The starting design is a 93-residue helical minibinder set against ADP-ribose pyrophosphatase from Arboricoccus pini. Structures and binding effects here are all model predictions, and experiments might show something different.

Target sequence: MVVSDKPLRPSRFEIIARQRAYQGFFALDVVDLRHEQFDGSWSQPIRRELFCISNAVGILPYDSRRNRVVLIEQFRTGPLGAVRDATTAQPWMIETPAGLIETGEDPEMAGRRELVEECGLTADRMELIHQFYPSPGASAERVNLFVAEVDLPVIGQSVHGLASEHEDILNHVLELEEALSWLDDGRIQGVTAVMALLWMKSSSAALQERWRAGRD

Starting design: GKHPFDEEDEELYEELVEFFKEILKERLEKFEKKLERIKEKAGGKGSEKIRKLLEQLLESYKIKLERRLEKFKAVLEFNGPRNVDPKSLANQM

The binder's first helix rests F31 and I38 against target V116, while R27 reaches target S164 and E165. Its second helix runs from the target helix bearing R113 and E117, past the E102 loop, to the strand and loop spanning target R20 to F25. The binder's tail touches target F25 and H166. Each variant alters the parent, meaning the best design so far.

## Positions 41 and 79

What happens with K41R and N79H together? The variant outperforms the starting design in silico and becomes the parent. In the first helix, K41 has no lasting contact, whereas R41 hydrogen-bonds to the backbone of target G120. In the second, N79 only grazes target Q23, while H79 bonds to its backbone and lays a ring against target Y22. Binder R68 also gains a salt bridge to target E102. This variant alone cannot divide the credit.

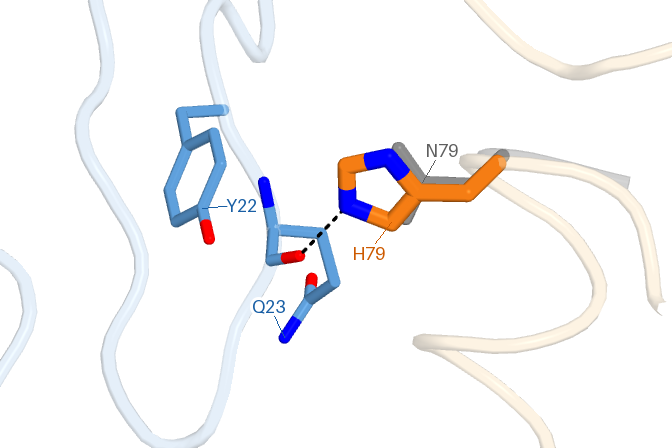
N79H beside target Y22 and Q23, with the old side chain gray, the new one orange and target residues blue. Only one of the repeated predictions is pictured each time, with dashes for its possible hydrogen bonds; some don't hold up in repeat predictions, and the text doesn't count them.

## Positions 38 and 67

How does I38M fare alongside R67E? The pair is predicted to bind worse, so the parent stays. M38 keeps target V116 but trades T122 for G120 and L121, and binder R41 loses its hydrogen bond. E67 still bonds to target T103, but puts a negative charge beside target E102. Repulsion is a plausible cost, though the methionine may contribute.

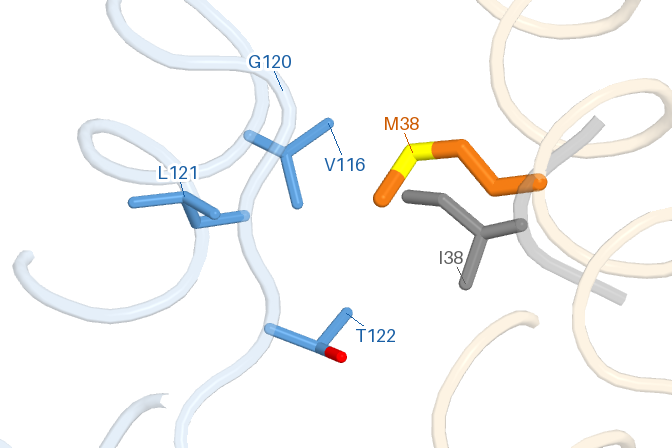
I38M with target V116, G120, L121 and T122.

## Positions 27 and 75

What do R27M and V75I do? This variant underperforms the parent in silico by a wide margin. R27 bonds to the backbone of target S164 and lies against E165; methionine lacks its charge and hydrogen-bond donors and holds neither contact. I75 retains target G24 but loses Q23, and the R68 salt bridge disappears. Either change could be responsible.

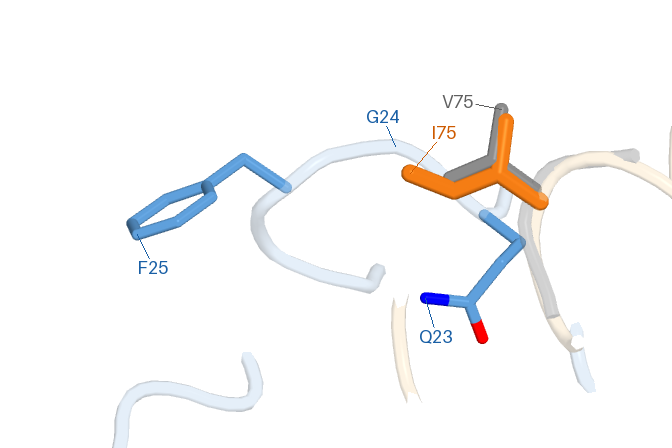
V75I next to target Q23, G24 and F25.

## Position 41

What if R41N is made alone? Predicted binding is about the same, and R41 stays. The shorter asparagine gives up the hydrogen bond to target G120, so that bond appears dispensable. By inference, H79 is the likelier source of the earlier gain.

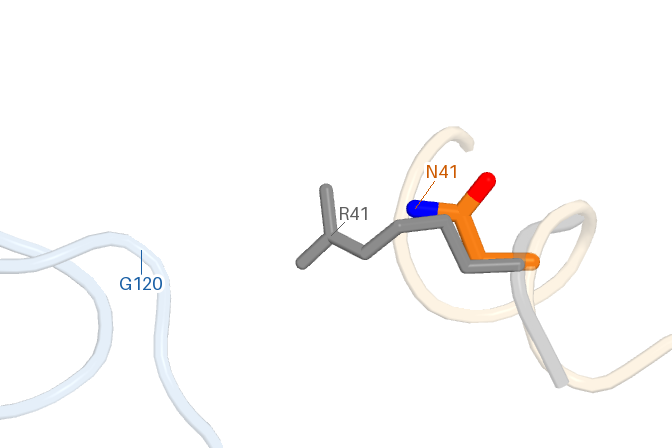
R41N near target G120.

## Position 71

How does K71S compare with the parent? It is expected to be a weaker binder. K71, in the second helix, lies along target F25 and bonds to its backbone. Serine is probably too short for either job and makes no lasting contact. Binder R67 also lets go of target T103.

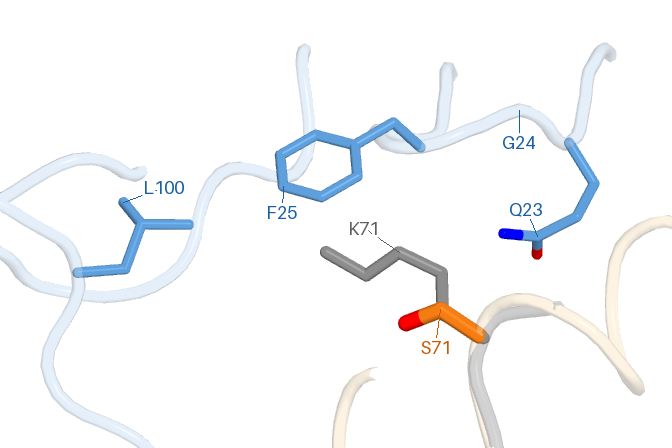
K71S with target Q23, G24, F25 and L100.

## Positions 71 and 75

What comes of pairing K71Q with V75S? The variant is predicted to bind much worse. Q71 preserves the backbone bond to target F25 but not the packing, and S75 only brushes target Q23 and G24, where valine sits snugly. Reduced nonpolar contact may be the cost. Farther away, binder R27 loses its contacts, and new ones from binder K64 and L89 evidently do not compensate.

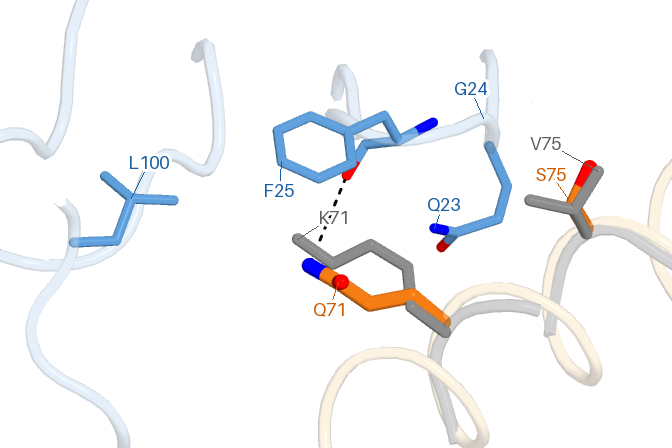
K71Q and V75S facing target Q23, G24, F25 and L100.

## Positions 27 and 31

What follows from R27Q and F31D in the first helix? A far weaker binder is expected, and its placement is too uncertain to read contacts from. In the parent, R27 meets target S164 and E165, and F31 covers target V116 and E117. The changes remove a positive charge and put a negative one where the ring was, which probably suits this acidic area poorly.

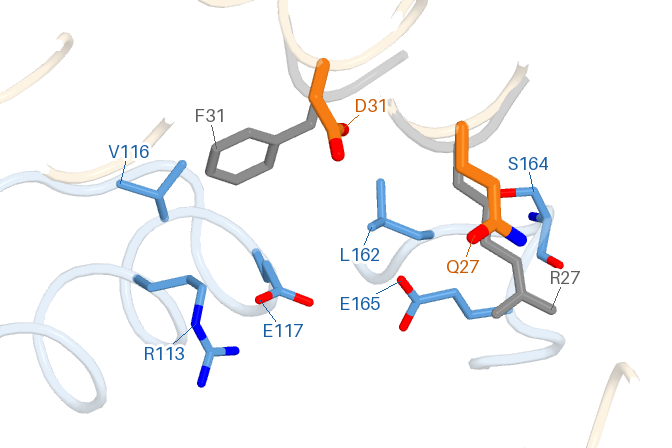
R27Q and F31D laid onto the parent's pose, near target V116, E117, S164 and E165.

## Position 27

What is the effect of R27Y? It underperforms the parent in silico. Tyrosine keeps the backbone bond to target S164 and the packing on S164 and E165, so the local contacts do not explain the result. Arginine's charge may matter near E165, and the salt bridge from binder R68 to target E102 is also lost.

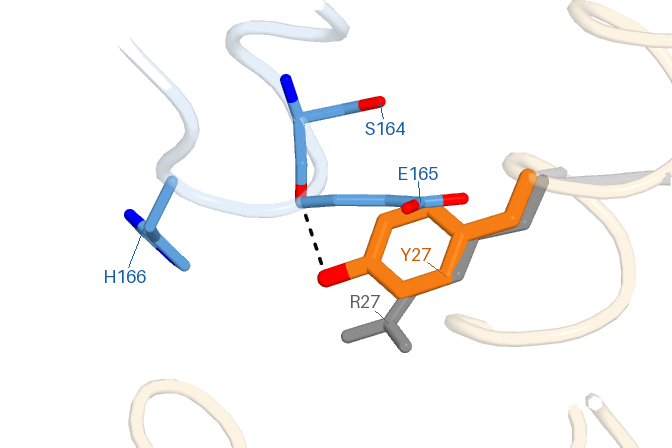
R27Y beside target S164, E165 and H166.

## Positions 31, 63 and 92

How do F31I, I63G and Q92D work together? Binding is predicted to be much worse, with no reliable placement of the binder. F31I removes the ring that covers target V116 and E117. I63 only skims the target's E102 loop, but glycine could loosen the second helix. Q92D puts a short acid where the tail meets target F25. Their effects cannot be separated.

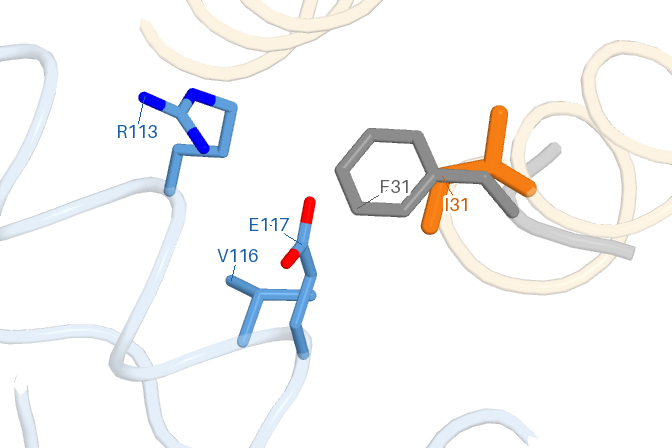
F31I with target R113, V116 and E117.

## Positions 34, 71 and 93

Where do K34W, K71I and M93V lead? The combination is expected to be a weaker binder than the parent. W34 moves the backbone bond from target E117 to V116 and packs against V116 and G120 instead of L162. I71 still touches target F25, but its side chain cannot hydrogen-bond, and the shorter V93 hardly reaches that ring. Binder R27 also loses target S164. Any of these losses might contribute.

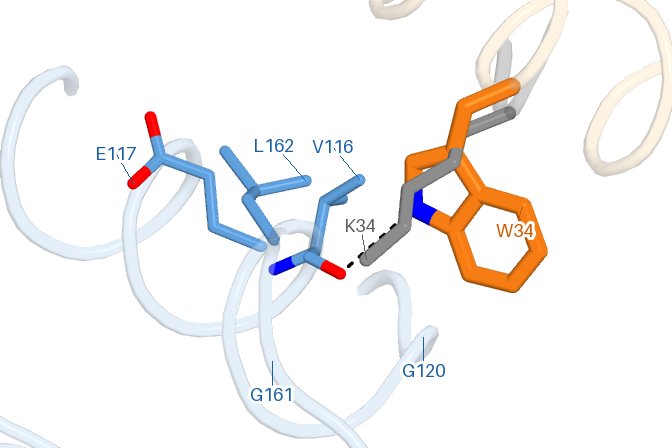
K34W among target V116, E117, G120 and L162.

## Position 67

What does R67N do on its own? It is predicted to bind better and becomes the parent. Asparagine gives up packing on target T103 but keeps the bond to its backbone and the contact with E102, while binder I63 settles against target G104. A compact, neutral side chain may let the second helix fit this loop more closely, without the repulsion glutamate would bring.

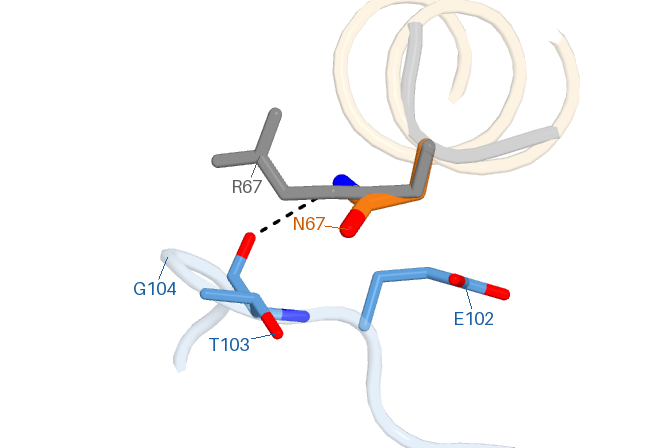
R67N beside target E102, T103 and G104.

## Position 68

How does the neighboring R68K fare? In silico it underperforms the new parent. R68 both packs against target F25 and forms a salt bridge with E102; lysine does neither and just grazes target E165. The charge is unchanged, so arginine's reach and flat guanidinium group are probably what count.

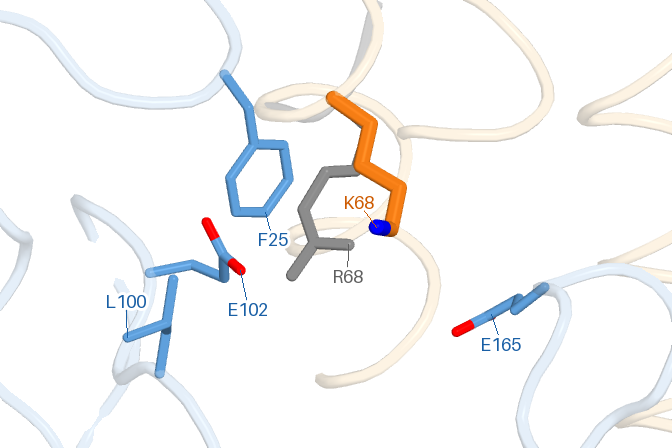
R68K with target F25, L100, E102 and E165.

## Position 71 again

What happens with K71P? The variant is expected to be a much weaker binder. Like serine, proline loses both the packing and the hydrogen bond at target F25. It also lacks the backbone NH a helix needs, and distortion could explain why binder I63 leaves target G104.

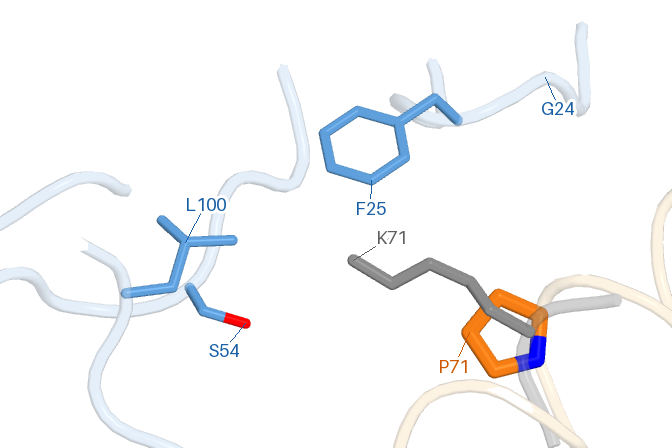
K71P near target G24, F25, S54 and L100.

## Positions 57, 60 and 92

What results from L57Y, S60Y and Q92E? Together they are predicted to bind far worse. Y57 keeps target M109, R112 and V116 but loses R113. Y60 packs on target E105 and M109, giving up serine's hydrogen bonds to E105 and R113. Binder Y61 loses R113 too, suggesting that the new rings crowd the helices apart. E92 adds a backbone bond to target F25, but its own effect is unknown.

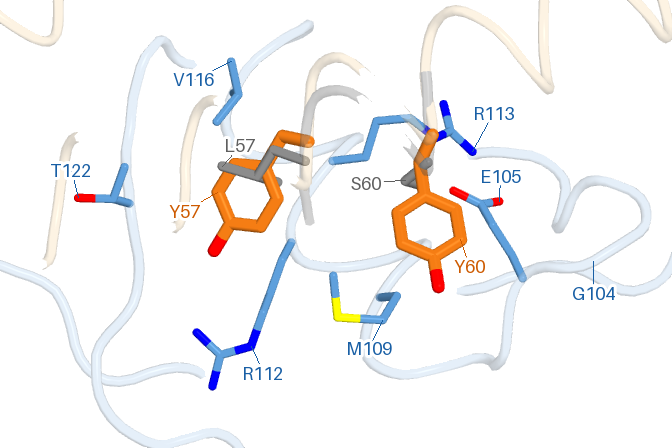
L57Y and S60Y facing target E105, M109, R112, R113 and V116.

## Positions 32, 47 and 57

What about E32K, S47E and L57I? This variant outperforms the parent in silico and replaces it. Positions 32 and 47 make no lasting target contact before or after. I57 drops target M109 but keeps R112, R113 and V116. Binder L53 moves from target T122 to R112, I38 also leaves T122, and S60 now packs against target E105. Isoleucine may reseat the helix, though the charge changes could also help.

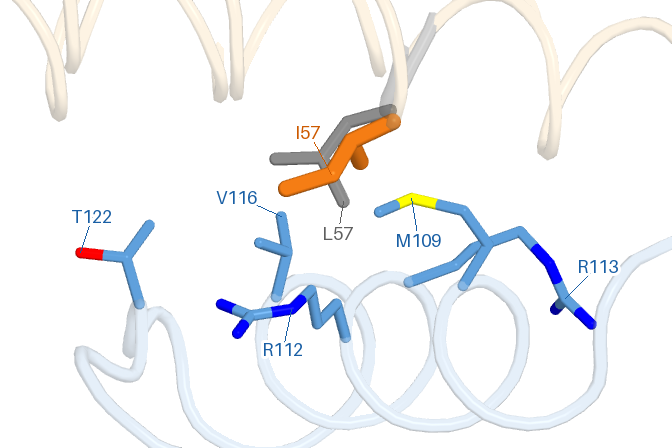
L57I with target M109, R112, R113, V116 and T122.

## The resulting design

That variant is the best overall, carrying E32K, K41R, S47E, L57I, R67N and N79H. It has a confidently modelled interface and is predicted to bind far better than the start.

Final design: GKHPFDEEDEELYEELVEFFKEILKERLEKFKKKLERIKERAGGKGEEKIRKLLEQILESYKIKLENRLEKFKAVLEFHGPRNVDPKSLANQM

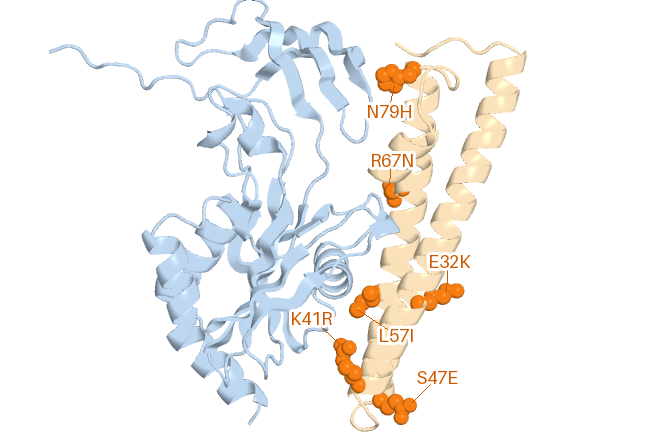
The whole final complex, with the target pale blue, the binder pale orange and side chains that differ from the start as orange spheres.

## What this target wants

The clearest preferences come from single changes. The predictions favor arginine at binder position 27, beside target S164 and E165, and a compact, neutral hydrogen bonder at 67, against the target's E102 loop. Around target F25 they favor long, positive side chains that do two jobs: R68 packs and forms a salt bridge to target E102, while K71 packs and bonds to the backbone. The hydrogen bond from position 41 seems optional.

Less certainly, since these positions changed in combination, they favor aromatic F31 and aliphatic I57 over target V116, small S60 by target R113, and V75 and H79 along target Y22 to G24. They argue against lysine at 68, tyrosine at 27, and serine or proline at 71, and more tentatively against acids at 31 and 67, glycine at 63, and bulky rings at 57 and 60.